Designing a nanobody against a bacterial acyl-CoA dehydrogenase family protein

Target, acyl-CoA dehydrogenase family protein: MTVLDHFRPTVAAAALGLARRALDESLTRTRTRTVQGAPLADLQMVQGHLADMALDIDAAALLTYRAAWAKDQGAPRITREAAMAKLHATEAAQRVIDQAVQLHGGDGVRRGSVVESLYRDIRALRIYEGASDVQRVVIARSL

Starting nanobody, numbered sequentially along the chain: QVQLQESGGGLVQPGGSLRLSCAASGTDVSRNAMGWYRQAPGKERELVASILTIGDTDYAESVEGRFTISRDNVKNTLYLQMNSLKPEDTAMYYCRDFWYGSWGQGTQVTVSS

Predicted structure:
Amino acid sequence: MTVLDHFRPTVAAAALGLARRALDESLTRTRTRTVQGAPLADLQMVQGHLADMALDIDAAALLTYRAAWAKDQGAPRITREAAMAKLHATEAAQRVIDQAVQLHGGDGVRRGSVVESLYRDIRALRIYEGASDVQRVVIARSL
Amino acid sequence: QVQLQESGGGLVQPGGSLRLSCAASGTDVSRNAMGWYRQAPGKERELVASILTIGDTDYAESVEGRFTISRDNVKNTLYLQMNSLKPEDTAMYYCRDFWYGSWGQGTQVTVSS
Repeated sequence: MTVLDHFRPTVAAAALGLARRALDESLTRTRTRTVQGAPLADLQMVQGHLADMALDIDAAALLTYRAAWAKDQGAPRITREAAMAKLHATEAAQRVIDQAVQLHGGDGVRRGSVVESLYRDIRALRIYEGASDVQRVVIARSL
Repeated sequence: QVQLQESGGGLVQPGGSLRLSCAASGTDVSRNAMGWYRQAPGKERELVASILTIGDTDYAESVEGRFTISRDNVKNTLYLQMNSLKPEDTAMYYCRDFWYGSWGQGTQVTVSS
């Protein structure tokens, strides 16, 4: 979240941070757990899941940076950009964290684990300052 | 049953400091995301600070660098340290538990110039 520290008060930036942590935990997990003598990360199905997670994170980062950048440049209105960033980042983070839980198996639902904590936190962020449907209405009105 | 009780509000001069407390029961402040909101007269309630279960904190731009959210897991209490207070910080301040969605009753902060 280093770049985003200058644009802090956005739910989108927080969701991006949770998603990045979930991917980091999943990379560690899949590189250290083995099947048939090789890391889980070597399985093409696992590689596909990790790629989808990284893609969701990059897309969310771009929208979040666009919103923050527009605000820093003094744009008179960033309502559409902020709503898109919040909506996409929180939904993408939910998908990334769900996948992280799956990649962790039973450990991913263990009370107090990092991935379980990320799951609880993304729920909070999805309701901060309006639900996803509210953000969709905001976007639609701005078209 | 979740109960949140705010305290520590009051009247303070500009530039002064206050520390708000939110004593919680029925929820564990260390295991749920928690936040502080404020509502000035005639305005909507706004989130000013949050702390996630993983420890990350976030702040509204208007209070960044002046407010600090923290928690005491032994006392099961959420805090908001407010420094360099300004008249625009005048509001009713509310504690919220994001997992259960519960609100406290609020504590008034008044910054008089």

Nothing here was measured: all structures and binding effects are computed predictions.

Round 1. The binder's CDR1 takes two mutations, N to V at position 32 and A to S at position 33. N32 hydrogen-bonds to target R120, while A33 grazes target D121, A124 and Y128. What's the verdict? Result: Unfavorable, with far weaker predicted binding. No reliable pose emerges. Valine cannot make the side-chain hydrogen bond, but either mutation could be responsible.

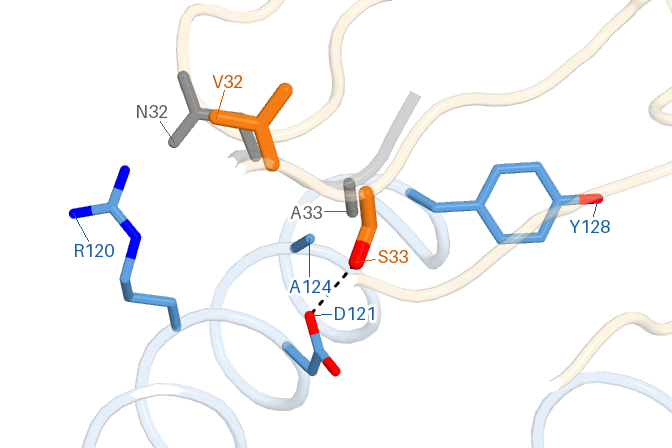
Binder positions 32 (N to V) and 33 (A to S) near target R120, D121, A124 and Y128, with old side chains gray, new ones orange and target residues blue. These views use one predicted model apiece and draw its polar contacts as dashes; some don't hold up in repeat predictions, and the text doesn't count them.

Round 2. In CDR2, D goes to N at position 58 and Y to L at position 59. D58 brushes target P9 and T10, and Y59 brushes target R8. What's the binding outcome? Result: A predicted improvement, and this becomes the parent sequence. N58 grazes target Y128, and L59 holds no lasting contact. Such light contacts explain neither the gain nor which mutation supplies it.

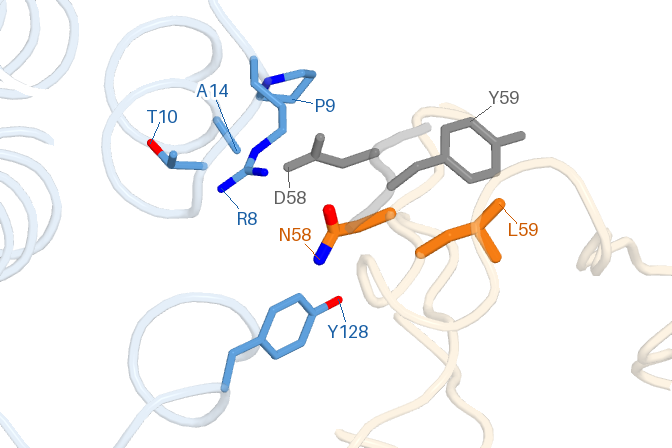
Binder positions 58 (D to N) and 59 (Y to L) near target R8, P9, T10 and Y128.

Round 3. Take I to L at position 54, where the CDR2 isoleucine rests against target L18 and L118 and its backbone hydrogen-bonds to target D121. The variant binds better than the parent sequence: agree or disagree? Result: Disagree; it is predicted to be about equal, so I54 stays. Leucine lies against target S117 and L118, suggesting that this greasy patch accepts more than one aliphatic shape.

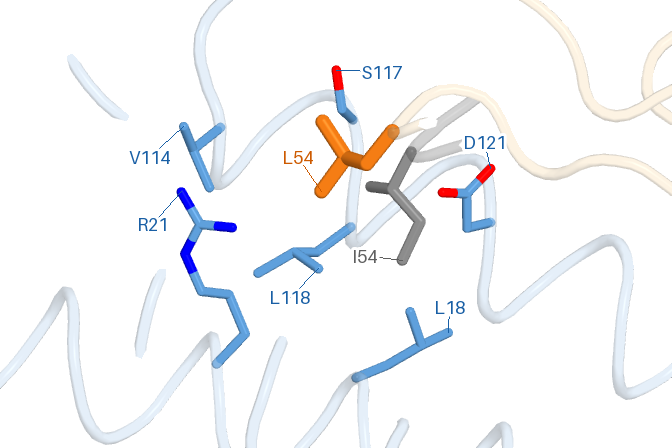
Binder position 54 (I to L) near target L18, S117, L118 and D121.

Round 4. Consider R to E at position 31. This CDR1 arginine forms a salt bridge with target E116 and leans on target R111, close to the like charges of R111 and R120. Is the variant worth synthesizing for tighter binding? Result: Probably not; predicted binding looks unchanged, and R31 stays. Glutamate bridges to target R111 instead, apparently trading one ion pair for another.

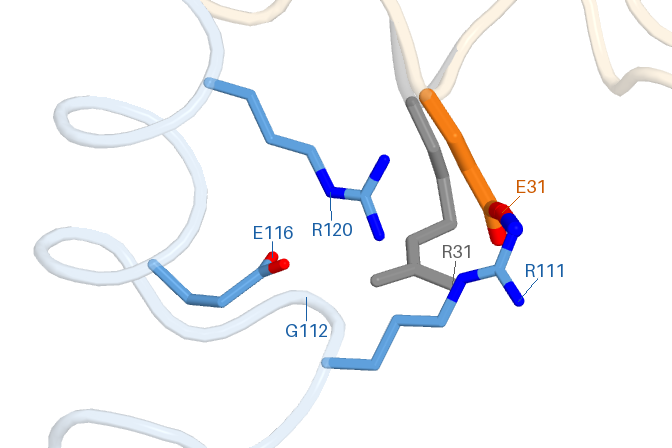
Binder position 31 (R to E) near target R111, E116 and R120.

Round 5. Now come L to Y at position 52 in CDR2 and R to Y at position 96 in CDR3. L52 sits against target D121, and R96 only skims target I127. Does binding drop? Result: Yes, it is predicted to drop sharply. The variant has no trustworthy pose. A rigid ring may crowd the leucine's site, though the two mutations cannot be separated.

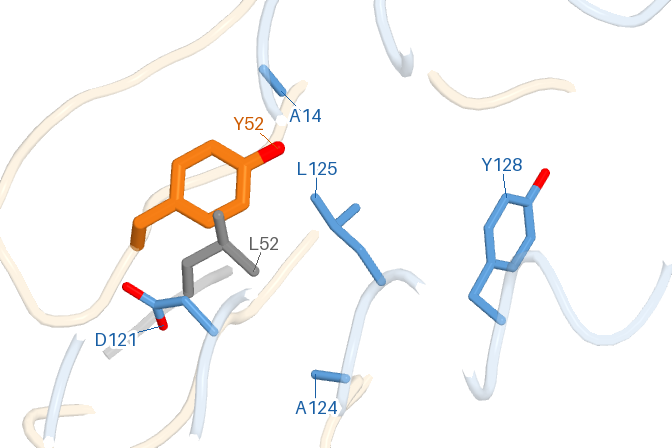
Binder position 52 (L to Y) near target A14, D121, L125 and Y128.

Round 6. Take N to S at position 32 with W to Q at position 99. N32 hydrogen-bonds to target R120, and W99 in CDR3 lies against target Y119, R120 and R123. Would the binder bind better or worse? Result: Worse, by prediction, with an uncertain pose. Serine has less reach and glutamine lacks the broad ring, so either could loosen the hold around target R120.

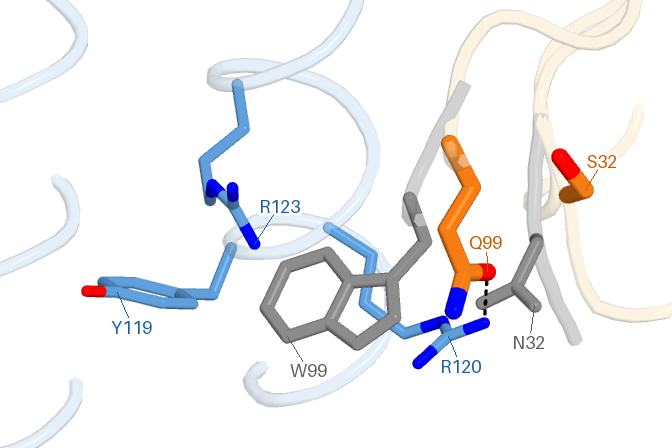
Binder positions 32 (N to S) and 99 (W to Q) near target Y119, R120 and R123.

Round 7. What's the verdict on L to R at position 52 alone, replacing the leucine that rests on target D121? Result: Strongly unfavorable for predicted binding, with no dependable pose. Arginine could in principle pair with that aspartate, but the site seems to need a compact hydrophobic side chain.

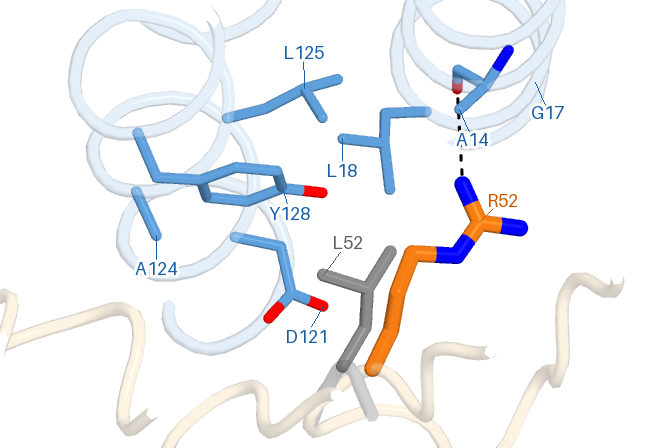
Binder position 52 (L to R) near target L18, D121, L125 and Y128.

Round 8. Next are I to V at position 54 and F to Q at position 98. I54 contacts target L18, L118 and D121, while F98 in CDR3 covers target A124, I127 and Y128. What's the binding outcome? Result: A large predicted reduction, with no settled pose. Swapping an aromatic ring for a polar amide on a hydrophobic surface is a plausible cause, but this pair alone cannot show it.

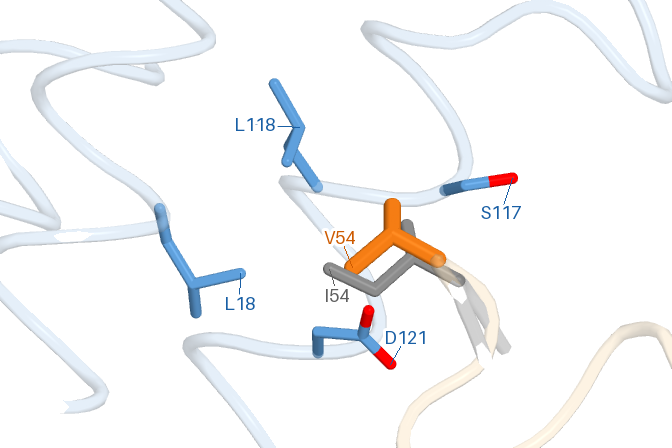
Binder position 54 (I to V) near target L18, L118 and D121.

Round 9. N to M at position 32 replaces the asparagine that hydrogen-bonds to target R120. The variant is the better binder: agree or disagree? Result: Disagree; it is expected to bind worse. Methionine scarcely reaches R120, and binder F98 loses target I127. Binder R31 gains a backbone hydrogen bond to R120 and binder L52 meets target L18, but these apparently cannot replace the asparagine's bond.

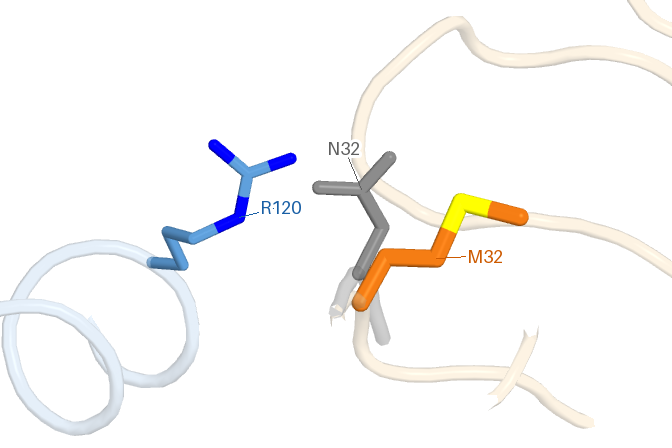
Binder position 32 (N to M) near target R120.

Round 10. With N to R at position 58, the binder gives up an asparagine that grazes target Y128. Is this one worth making for tighter binding? Result: Probably not; modelled binding is much the same, so N58 stays. Arginine forms a salt bridge with target E129, perhaps paying as much to shed water as it gains.

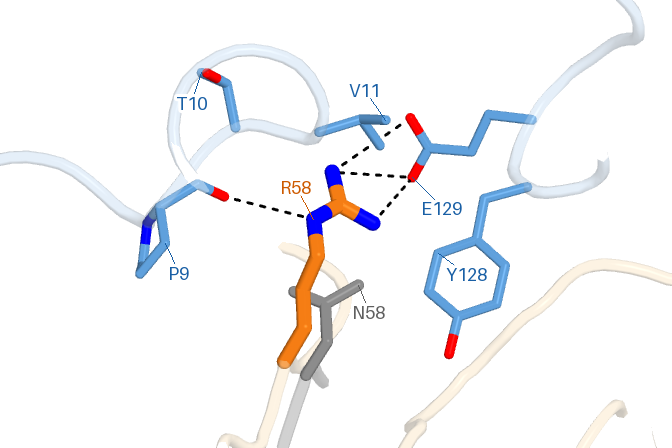
Binder position 58 (N to R) near target Y128 and E129.

Round 11. Try R to K at position 31 with I to D at position 54. R31 touches target R111 and pairs with target E116, while I54 contacts target L18, L118 and D121. Does binding drop? Result: Yes, steeply in the prediction, and the pose is unreliable. Position 31 has already tolerated a charge reversal, so suspicion falls on placing aspartate beside leucines and another aspartate, though that mutation is not isolated.

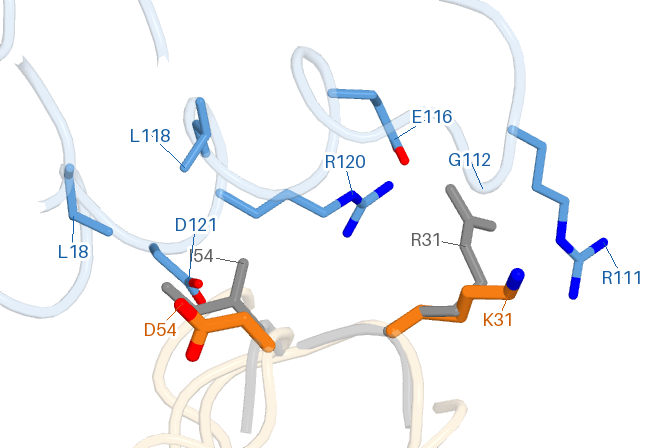
Binder positions 31 (R to K) and 54 (I to D), overlaid on the parent sequence's pose, near target L18, R111, E116, L118 and D121.

Round 12. W to Y at position 99 changes the ring lying against target Y119, R120 and R123. Would binding be better or worse? Result: Worse, according to the model, which finds no convincing pose. Aromaticity alone seems insufficient; tryptophan's larger face probably covers the arginines better.

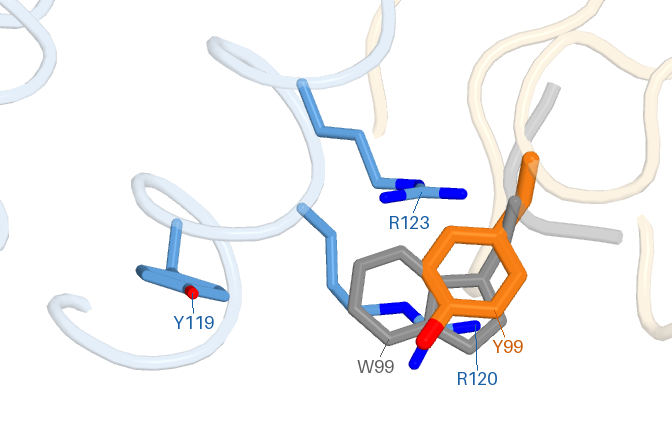
Binder position 99 (W to Y) near target Y119, R120 and R123.

Round 13. What's the verdict on D to I at position 56, a CDR2 site with no lasting target contact? Result: Favorable; predicted binding improves, giving a new parent sequence. Isoleucine settles against target A14. Binder L52 also gains target L18 and L125, and binder E61 forms a salt bridge with target K71. Replacing a charge with hydrocarbon probably lets the loop sit more snugly.

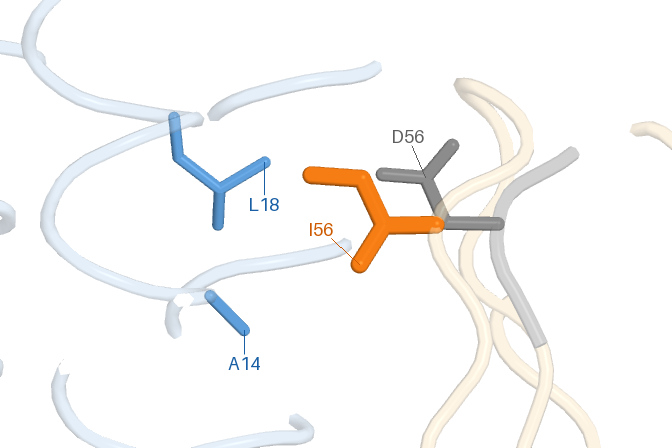
Binder position 56 (D to I) near target A14 and L18.

Round 14. Take L to F at position 52 and I to W at position 56. L52 nestles among target L18, D121 and L125, and I56 touches target A14. What's the binding outcome? Result: A large predicted reduction. F52 contacts target A14, D121 and L125, while W56 lies on target G17, L18 and R21. Despite these contacts, one or both rings may be too bulky for a close fit.

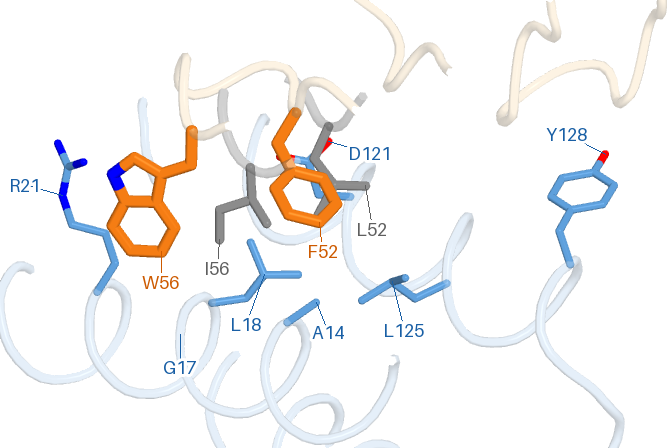
Binder positions 52 (L to F) and 56 (I to W) near target A14, G17, L18, R21, D121 and L125.

Round 15. I to V at position 54 returns on its own, shortening the side chain against target L18 and L118, beside the backbone bond to target D121. It binds better: agree or disagree? Result: Disagree; the prediction is about level, and I54 stays. Valine loses the leucine contacts but keeps the backbone bond. This points to position 98 as the trouble in round 8, although the parent sequence has since changed.

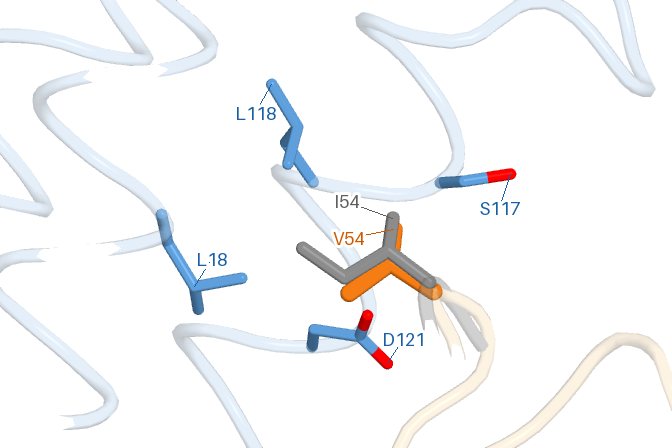
Binder position 54 (I to V) near target L18, L118 and D121.

Round 16. In CDR2, S goes to G at position 50 and T to K at position 57. S50 presses on and hydrogen-bonds to target Y128, and T57 skims target P9. Is the variant worth synthesizing? Result: Likely yes; it is predicted to bind better and becomes the parent sequence. G50 only grazes Y128, and K57 still skims P9. Binder N58 now rests on Y128 and hydrogen-bonds to the backbone of target T10. Glycine may make room for this, but neither mutation is tested alone.

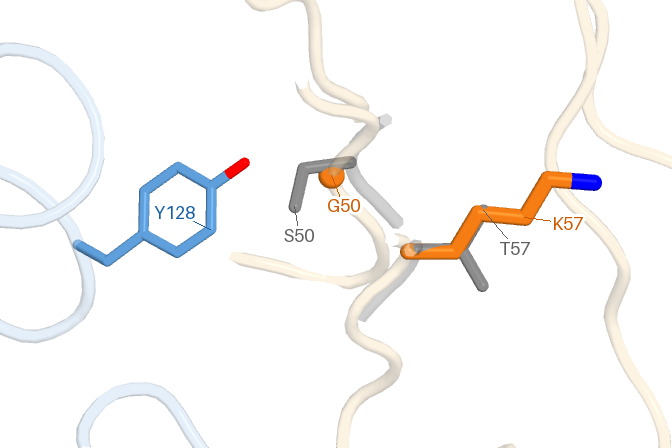
Binder positions 50 (S to G) and 57 (T to K) near target Y128.

Round 17. I to D at position 56 restores the starting residue in place of the isoleucine against target A14. Does binding drop? Result: Yes, it is predicted to fall, so I56 stays. Aspartate finds no stable partner, and binder N58 loses its bond to target T10. A nonpolar contact here probably steadies the neighboring loop.

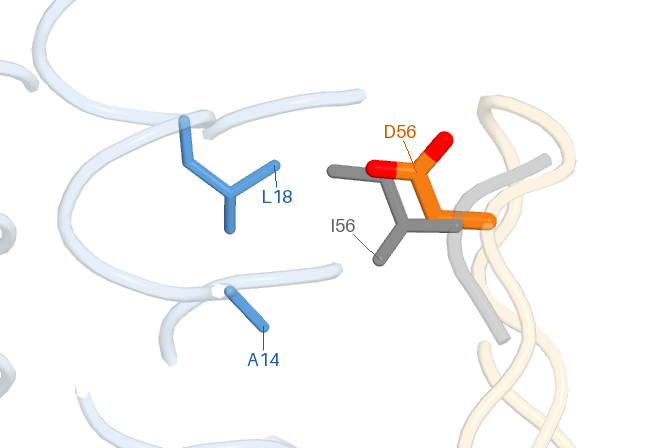
Binder position 56 (I to D) near target A14 and L18.

The best design comes from round 16 and is predicted to bind far better than the start, with a confidently modelled interface. It carries S to G at position 50, D to I at position 56, T to K at position 57, D to N at position 58 and Y to L at position 59.

Final sequence: QVQLQESGGGLVQPGGSLRLSCAASGTDVSRNAMGWYRQAPGKERELVAGILTIGIKNLAESVEGRFTISRDNVKNTLYLQMNSLKPEDTAMYYCRDFWYGSWGQGTQVTVSS

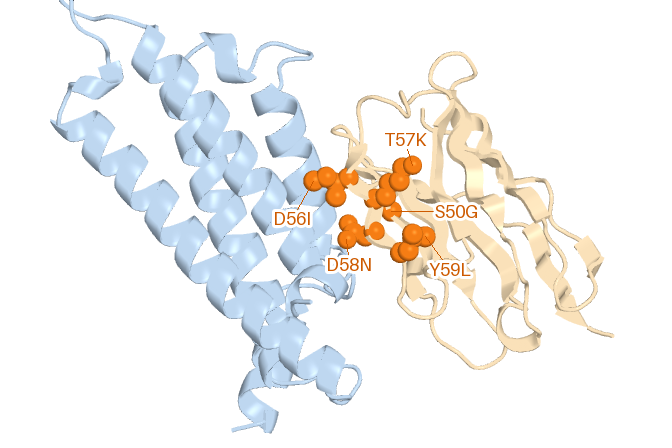
The final complex, with the target pale blue, the binder pale orange and the side chains that differ from the start as orange spheres.

So what does this target want? The predictions favor medium-sized aliphatic side chains in CDR2: binder L52 against target L18, D121 and L125, binder I56 against target A14, and isoleucine, leucine or valine at position 54 near target L118. They favor N32 for its hydrogen bond to target R120, W99 across target Y119, R120 and R123, and probably F98 on target A124, I127 and Y128. Binder T53, never mutated, hydrogen-bonds to target D121. G50 and K57 are favored as a pair, as are N58 and L59, with N58 reaching target T10 and Y128.

New salt bridges from binder positions 31 and 58 bring no predicted gain. The predictions argue against arginine at 52, aspartate at 56, and the replacements tried for N32 and W99. Less certainly, since these came in pairs, they argue against aromatic rings at 52 and 56, aspartate at 54 and glutamine at 98.